Mutating a nanobody against an SCP2 domain-containing protein

Target, the SCP2 domain-containing protein from Wenzhouxiangella marina: MPSHFHPDKIRDINATVRYVITGQGVWNITVSGGRVIVDQSDRPADATITMSAEDFMGLQSGTLNPMTAFMAGRVAIQGDLDTVLRFQSVFGQ

Starting nanobody, numbered sequentially along the chain: QVKLQESGGGLVQPGGSLRLSCASSVPVSRILQMGWYRQAPGKQRELVAGILIDGITNYADSVKGRFTISRDDAKNTVFLQMNSLTTEDTAVYYCNALRIFNFLLGNYWGQGTQVTVSS

Predicted starting complex, target first:
């Protein structure tokens, strides 16, 4: 079965996660009022996830194992970890 | 690892229409945002239209009312219907995808398809 986005999974979320790929850019993903907003502005976030462009490329190509990268601290997470886990659960399918 | 392939570009007369397609190697229903950007010679790449995972769309002011972005989940394809074309729409059009995967955000681009509006 194809999996797809379920709007009811985000109804009670009110948070922003900032994703930083050093050397590539910054993206803010906001969930509020059952809606998703993507922007690149400089604004506060409940959590920030940072990684290098090199590590990002390794993950894309399969030369860097995701579990290894996370356990080795190559993906930095600052702020509300529960929000990051919730975003991964909803969006990271 | 999102591979994007554009098609549907070409030469068209002013006032004409084209439909661009962007096929995705990953189900488009799992992609946070799909979009179309364009770059004319000597200009910066600019956003044309986007569609979010929840289906909400957005458009550049210069194309509102003329262009429509849509998504076909069964075909893993995003479309840009371009109507009432003018010479100012001449550009290479690029498909873009933002995807959250393994706690990370990926930003992926297609190779582009040329649209030329000329008499």

All structures and outcomes here are computed predictions, not experimental measurements.

1. Is the mutant S29N, D54S, L105A an upgrade over the starting design for binding? Prediction: no, it is a large downgrade, and no reliable complex emerges. In the starting design, CDR1's S29 rests on target H4, CDR2's D54 forms a salt bridge with target R35, and CDR3's L105 lies against target Y19, W27 and I29. Losing the charge and most of the leucine could both hurt. The starting sequence remains the working design.

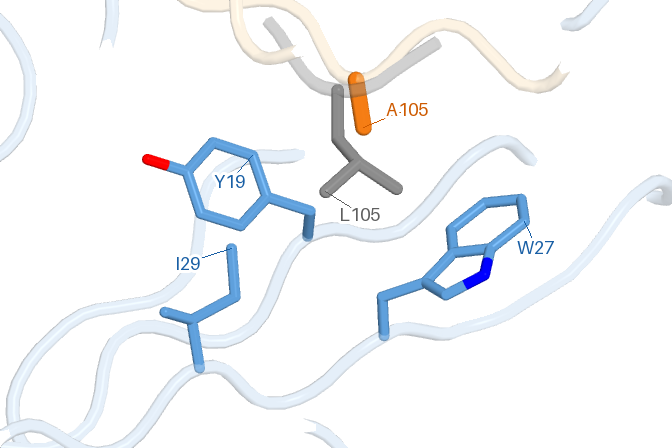
L105A beside target Y19, W27 and I29, with the old side chain gray, the new one orange and target residues blue. Throughout, dashed lines are the polar contacts of just the one model drawn; the text counts only contacts that most of the models share.

2. Which direction does the modelled affinity move with L32N and L104S? Prediction: sharply downward, with no dependable placement on the target. L32 in CDR1 normally meets target I29, V38 and F91, while L104 in CDR3 meets target M51, L59 and V75. Both patches are hydrophobic, so smaller polar side chains probably cover them poorly. Neither mutation is kept.

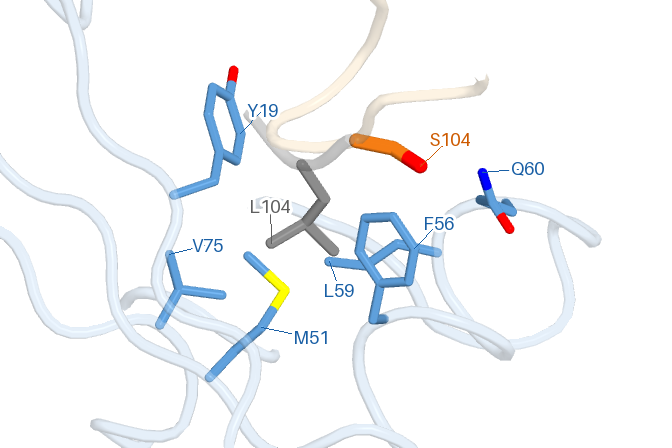
L104S among target M51, F56, L59 and V75.

3. Are L52T, I56T and F101I together harmful or helpful to the complex? Prediction: helpful. In CDR2, L52 leaned on target V38; T52 instead contacts target V36 and hydrogen-bonds to its backbone. T56 loosens its predecessor's contact with target R35, and CDR3 position 101 stays marginal. The hydroxyl's bond to a target strand may explain the gain, though it is not tested alone. All three mutations enter the working design.

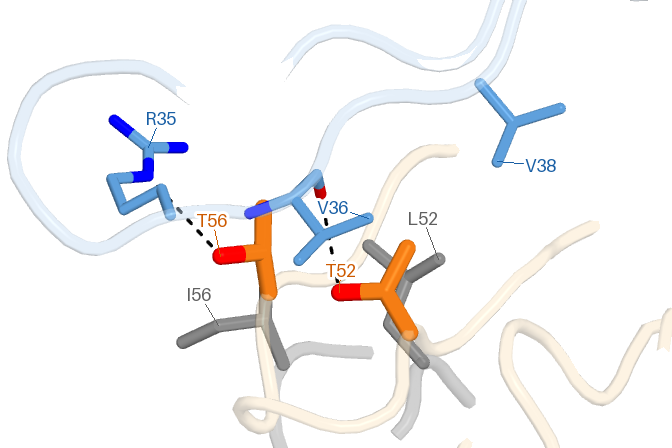
L52T and I56T near target R35, V36 and V38.

4. Do L32K, N102Q and L105Y strengthen or weaken the modelled complex? Prediction: they weaken it greatly, leaving its arrangement uncertain. Lysine brings charge to where L32 meets target I29, V36 and F91, and tyrosine may crowd L105's place beside target Y19 and W27. N102 only grazes target P66 and Q88, making it a less likely cause. The working design is unchanged.

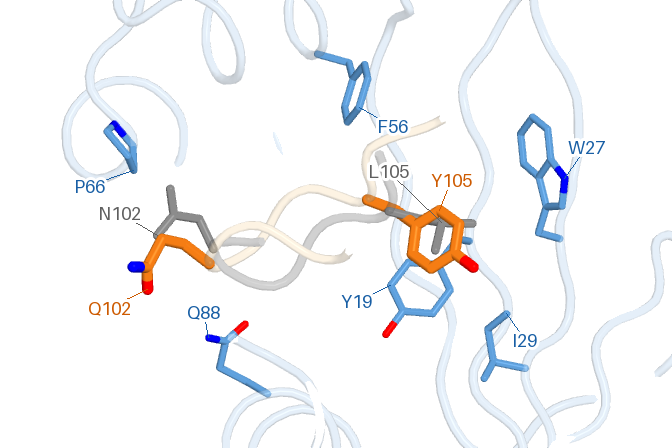
L105Y and N102Q laid onto the earlier pose, near target Y19, W27, P66 and Q88.

5. Good or bad for predicted binding: L98Y, F103H and L104V, all in CDR3? Prediction: very bad. Y98 adds a hydrogen bond to target W27. H103 keeps the backbone bond to target Q88 but trades target L85 for F70 and V84. The shorter V104 still reaches target M51 and L59 but loses F56 and V75. Poorer hydrophobic burial may outweigh the new bond, and the mutant is dropped.

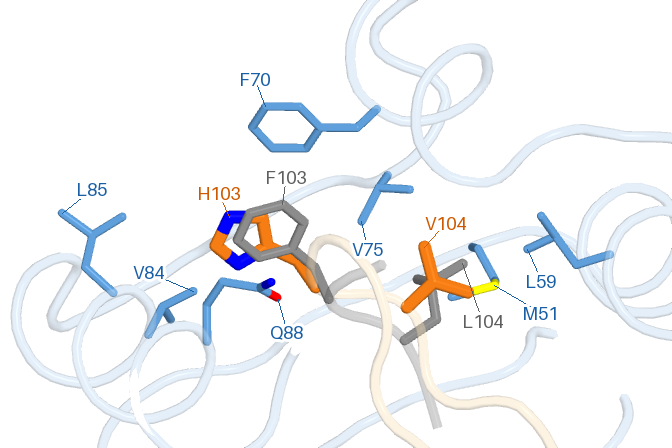
F103H and L104V among target M51, L59, F70, L85 and Q88.

6. Could T52F, T56V and F103V cost the binder some of its grip? Prediction: yes, the grip loosens drastically, and the model cannot settle on a complex. Phenylalanine cannot make T52's side-chain bond to the target V36 backbone, and valine probably falls short of F103's reach toward target L85 and Q88. T56 has little contact to lose. None is carried forward.

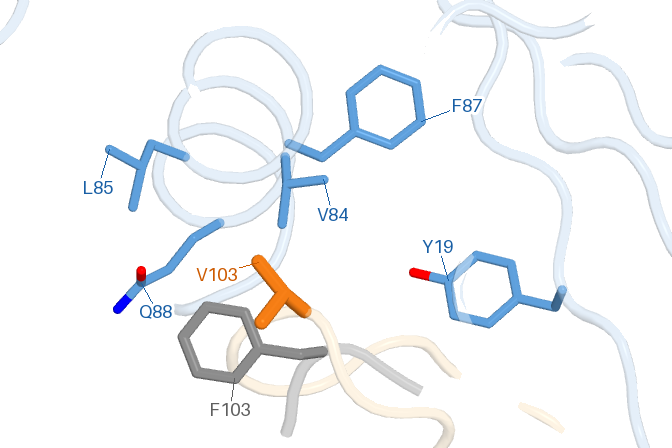
F103V near target V84, L85, F87 and Q88.

7. Is the pair N102A and L104W an upgrade over the working design? Prediction: yes, it is an upgrade. W104 retains leucine's contacts with target M51, F56 and L59 and exchanges V75 for P66. A102, like the asparagine before it, only brushes target P66 and Q88. A broad ring plausibly fills this largely helical, hydrophobic pocket better, although alanine may contribute. Both join the working design.

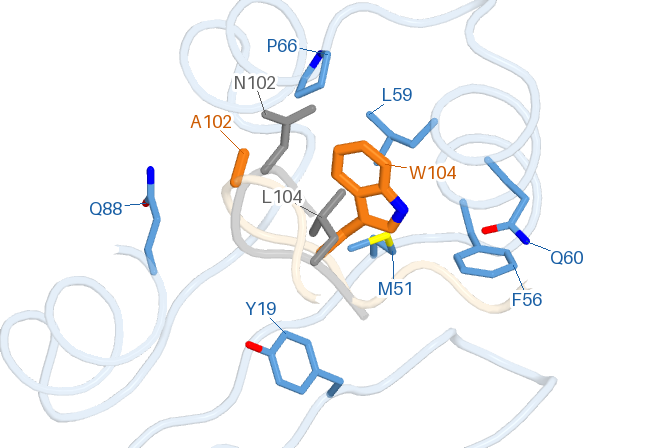
L104W and N102A with target M51, F56, L59, P66 and Q88.

8. Which way does the modelled affinity move with L32V and R99K? Prediction: nowhere; it stays about level. V32 holds on to target I29 and F91 but loses V36, while the binder's I100 and L105 pick up target I29. K99 replaces arginine's contact with target Q93 by a hydrogen bond to its backbone. Preserving hydrophobicity and charge seems to make these swaps tolerable, but the working design stays as it is.

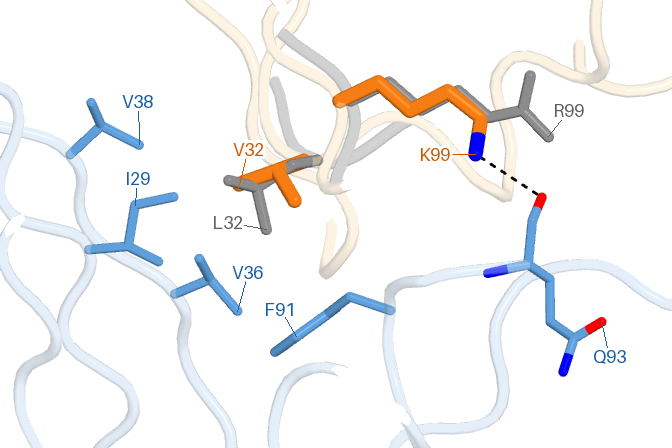
L32V and R99K with target I29, V36, F91 and Q93.

9. Are S29Q, T56Y and R99F harmful or helpful to the complex? Prediction: harmful. Position 29 remains peripheral, and Y56 makes fuller contact than threonine, lying against target R35 and I37. F99 loses arginine's hold on target Q93, although the binder's R30 and I100 gain hydrogen bonds there. With these gains, the contacts do not clearly explain the decline. The mutant is set aside.

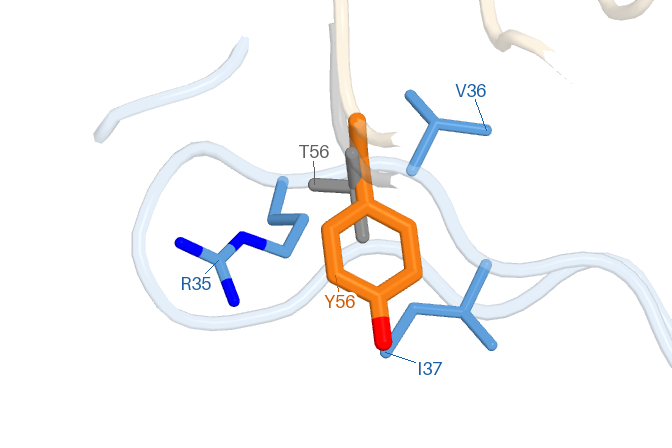
T56Y beside target R35, V36 and I37.

10. Do D54V, I100R and L105E strengthen or weaken the modelled complex? Prediction: they weaken it severely, and no trustworthy pose results. D54 sits against target F5, R35 and V36 and hydrogen-bonds to the V36 backbone, a polar role ill suited to valine. The other mutations put charges where I100 meets target F91 and L105 meets target Y19 and W27, probably at a high cost in lost hydration. All are discarded.

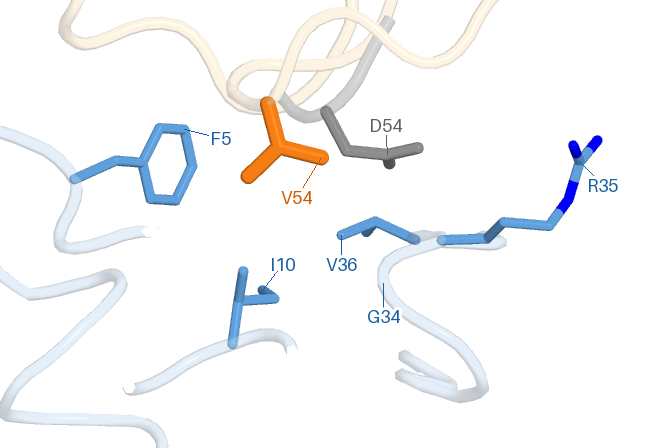
D54V near target F5, G34, R35 and V36.

11. Good or bad for predicted binding: L32P, I53R and L98V? Prediction: very bad, and the binder shifts position. P32 keeps only F91 of leucine's target partners. R53 gives up isoleucine's contacts with target F5, V36 and F91 for a bond to the target V90 backbone, and V98 moves from target W27 to F91. The binder's T52 and D54 lose their bonds to target V36, suggesting that CDR2 has slipped its mooring. The working design stands.

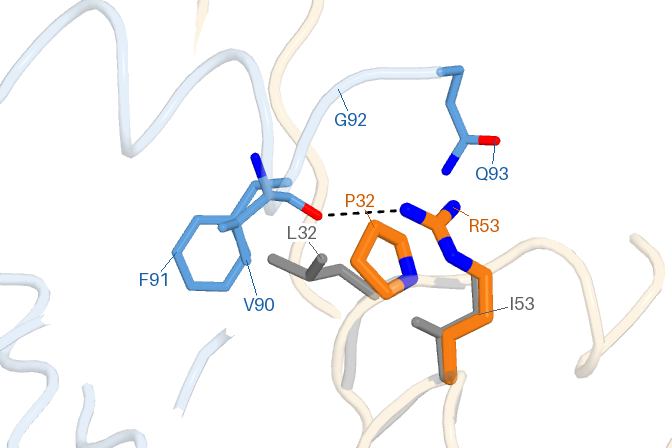
L32P and I53R near target V90, F91 and Q93, with the old binder laid onto the new pose.

12. Could L32D, F103K and N107Y cost the binder some of its grip? Prediction: yes, a great deal, with no credible complex modelled. Charges replace both L32, in its hydrophobic patch, and F103, which lies against target F70 and Q88. These seem likelier causes than the change at N107, whose bond to target Q60 uses the binder's backbone. Nothing is retained.

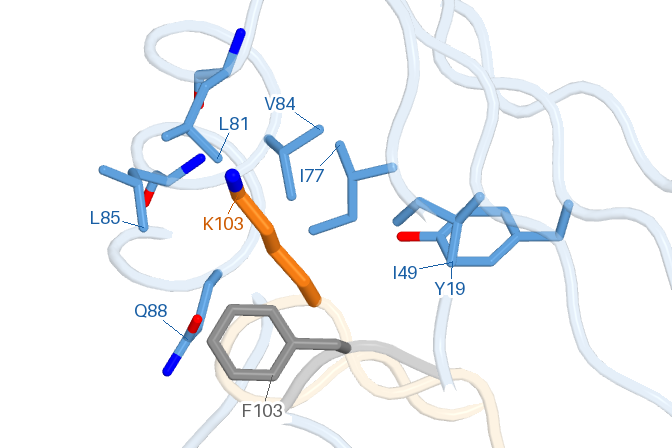
F103K laid onto the earlier pose, among target I49, I77, V84, L85 and Q88.

13. Is F103L with N107Y an upgrade over the working design? Prediction: no, it is a downgrade. L103 keeps the contacts with target F70 and Q88 and adds a backbone bond to Q88. Y107 preserves the bond to target Q60 and also reaches target W27 and F56. The contacts do not account for the loss, though leucine may fit less snugly than a flat ring. Both mutations are dropped.

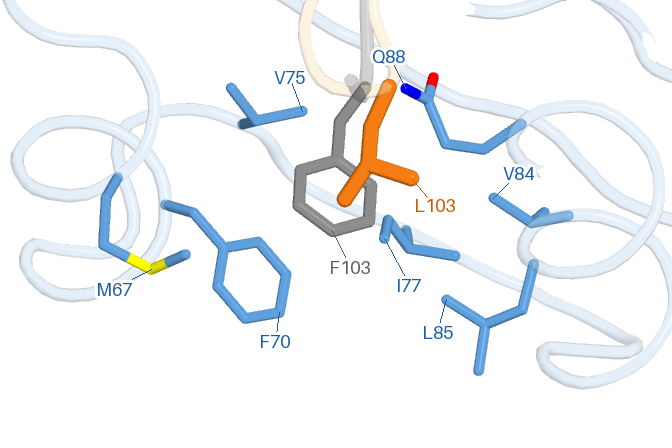
F103L among target F70, V84, L85 and Q88.

14. Which direction does the modelled affinity move with W104D and Y108S? Prediction: downward. D104 still touches target M51 and L59 but loses tryptophan's contacts with F56 and P66, and S108 gives up tyrosine's steady contact with target Q60. A small, charged side chain probably suits the hydrophobic pocket poorly, though either lost ring could matter. The working design keeps both rings.

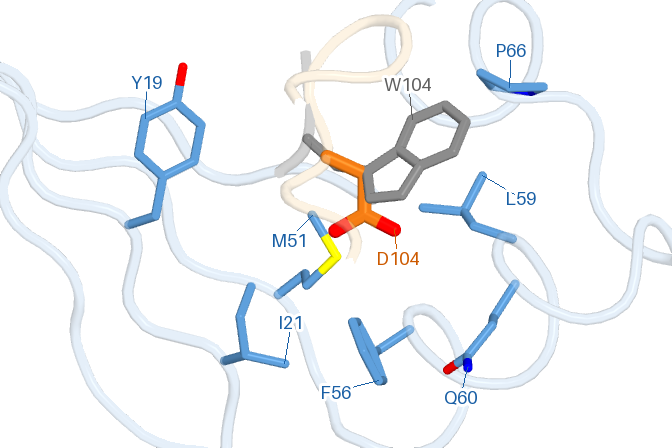
W104D among target M51, F56, L59 and P66.

15. Are T56W, F103E and Y108R harmful or helpful to the complex? Prediction: very harmful. W56 extends over target R35 and I37, and R108 swaps tyrosine's contact with target Q60 for a bond to its backbone. E103 loses phenylalanine's close fit against target F70 and Q88, only skimming Y19, I49, V84 and Q88. A carboxylate in these mostly nonpolar surroundings is the likeliest problem. The mutant is not kept.

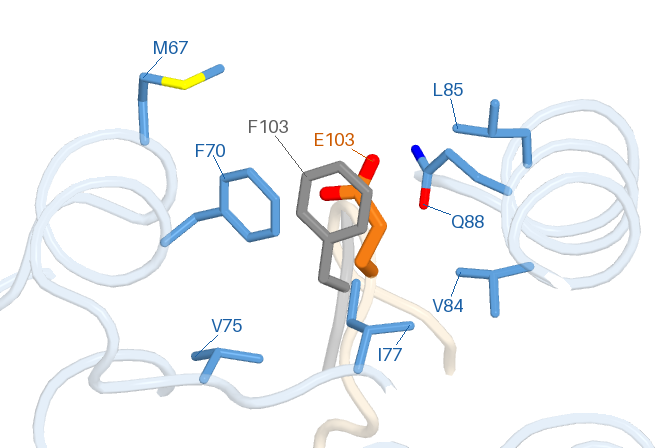
F103E near target F70, V84, L85 and Q88.

16. Do I100L, F103A and G106N strengthen or weaken the modelled complex? Prediction: they weaken it. L100 adds target Y19 and F87 to the F91 contact and forms a backbone bond with target Q93, while position 106 stays marginal. A103 bonds to target Q88 through its backbone but no longer covers target F70. The missing ring probably costs more than the leucine recovers, and the working design is unchanged.

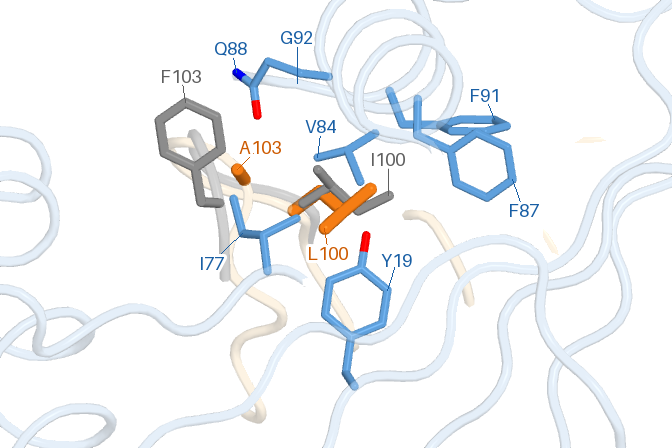
F103A and I100L with target Y19, F87, Q88 and F91.

17. Good or bad for predicted binding: S29G, W104F and N107M? Prediction: good. F104 keeps target M51, L59 and P66, leaves F56, and gains D55, L64, A69, F70 and V75. M107 gives up the backbone bond to target Q60 and lies against target W27 and F56, while G29 hardly meets the target. The smaller ring may seat more fully as methionine covers the patch beside it, though their effects cannot be separated. All three enter the working design.

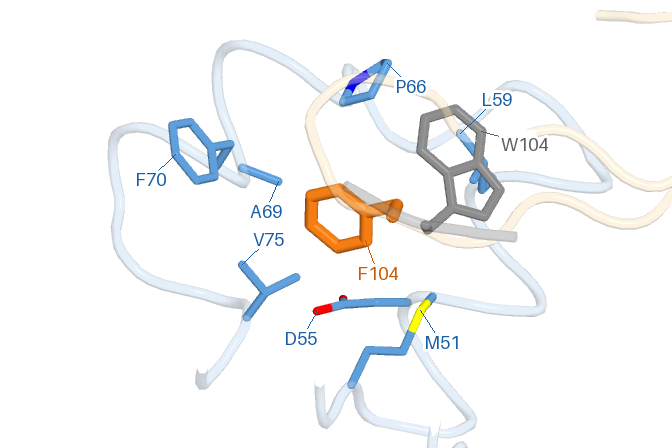
W104F among target M51, L59, P66, A69, F70 and V75.

18. Could L32K, F103I and F104W cost the binder some of its grip? Prediction: yes, the grip loosens greatly, and the binder's placement becomes uncertain. Lysine again confronts target I29, V38 and F91, and isoleucine replaces the ring lying against target F70, V84, L85 and Q88. Since an earlier working design accommodates W104, the other mutations are the stronger suspects. None is kept.

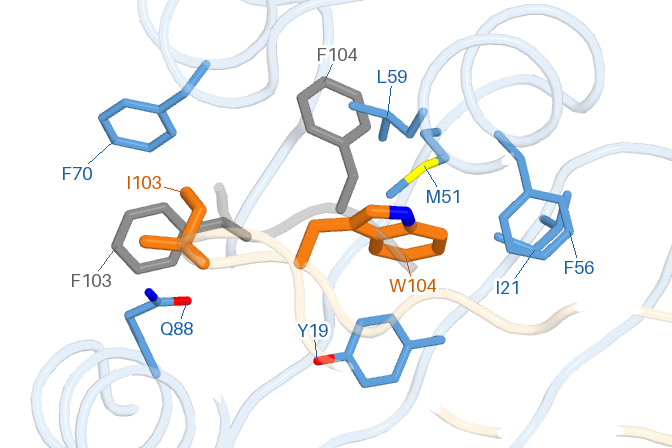
F104W and F103I near target M51, F56, L59, F70 and Q88.

19. Is the mutant R30S, D54E, L98P an upgrade over the working design? Prediction: no, it is a large downgrade, without a convincing complex. R30 contacts target S3, and L98 rests on target V38. Glutamate keeps D54's charge but may be too long to preserve its bond to the target V36 backbone, while proline may distort the base of CDR3. The working design stands.

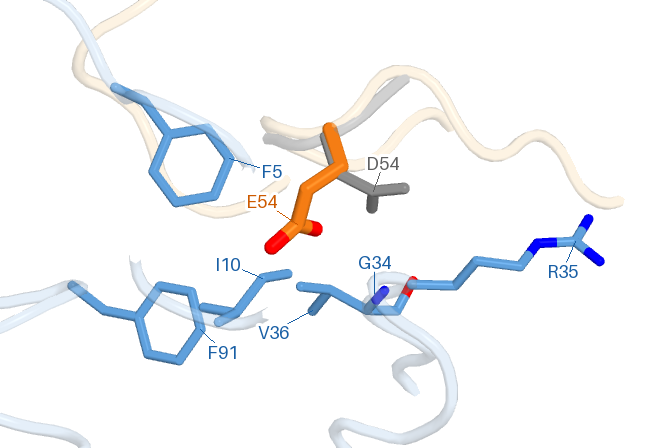
D54E laid onto the earlier pose, near target F5, R35, V36 and F91.

The best design overall is mutant 17, which carries S29G, L52T, I56T, F101I, N102A, L104F and N107M relative to the start. Its predicted binding is far better, and its interface is modelled with confidence.

Final sequence: QVKLQESGGGLVQPGGSLRLSCASSVPVGRILQMGWYRQAPGKQRELVAGITIDGTTNYADSVKGRFTISRDDAKNTVFLQMNSLTTEDTAVYYCNALRIIAFFLGMYWGQGTQVTVSS

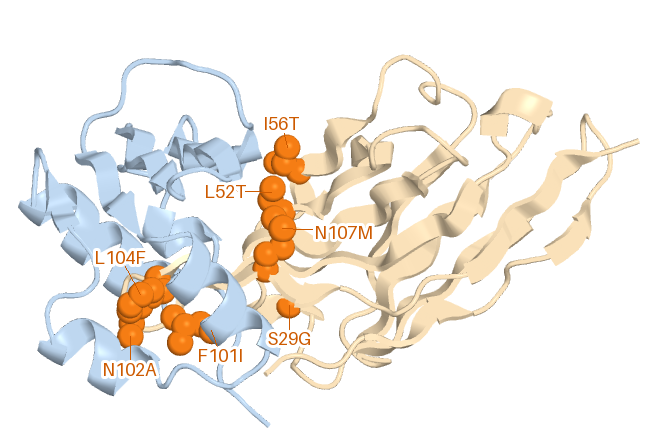
The final complex, with the target pale blue, the binder pale orange and side chains that differ from the start as orange spheres.

For this target, the predictions favor a hydrophobic CDR3. Position 104 does best with an aromatic ring in the pocket around target M51, L59, P66 and V75, and position 103 with phenylalanine against target F70, V84, L85 and Q88. I100, L105 and M107 suit the nonpolar surface that includes target Y19, W27, F56 and F91. In CDR1, position 32 favors leucine, or possibly valine, against target I29 and F91. In CDR2, I53 covers target F5 and F91, while the short polar T52 and D54 hydrogen-bond to the target V36 backbone.

The predictions argue against charged or small polar residues at 32, 103, 104 and 105, and against replacing F103, L105 or D54 at all. Extra bulk at 56 adds contacts but appears only in mutants that fare worse. Because every mutant combines changes, these preferences are inferences about individual positions.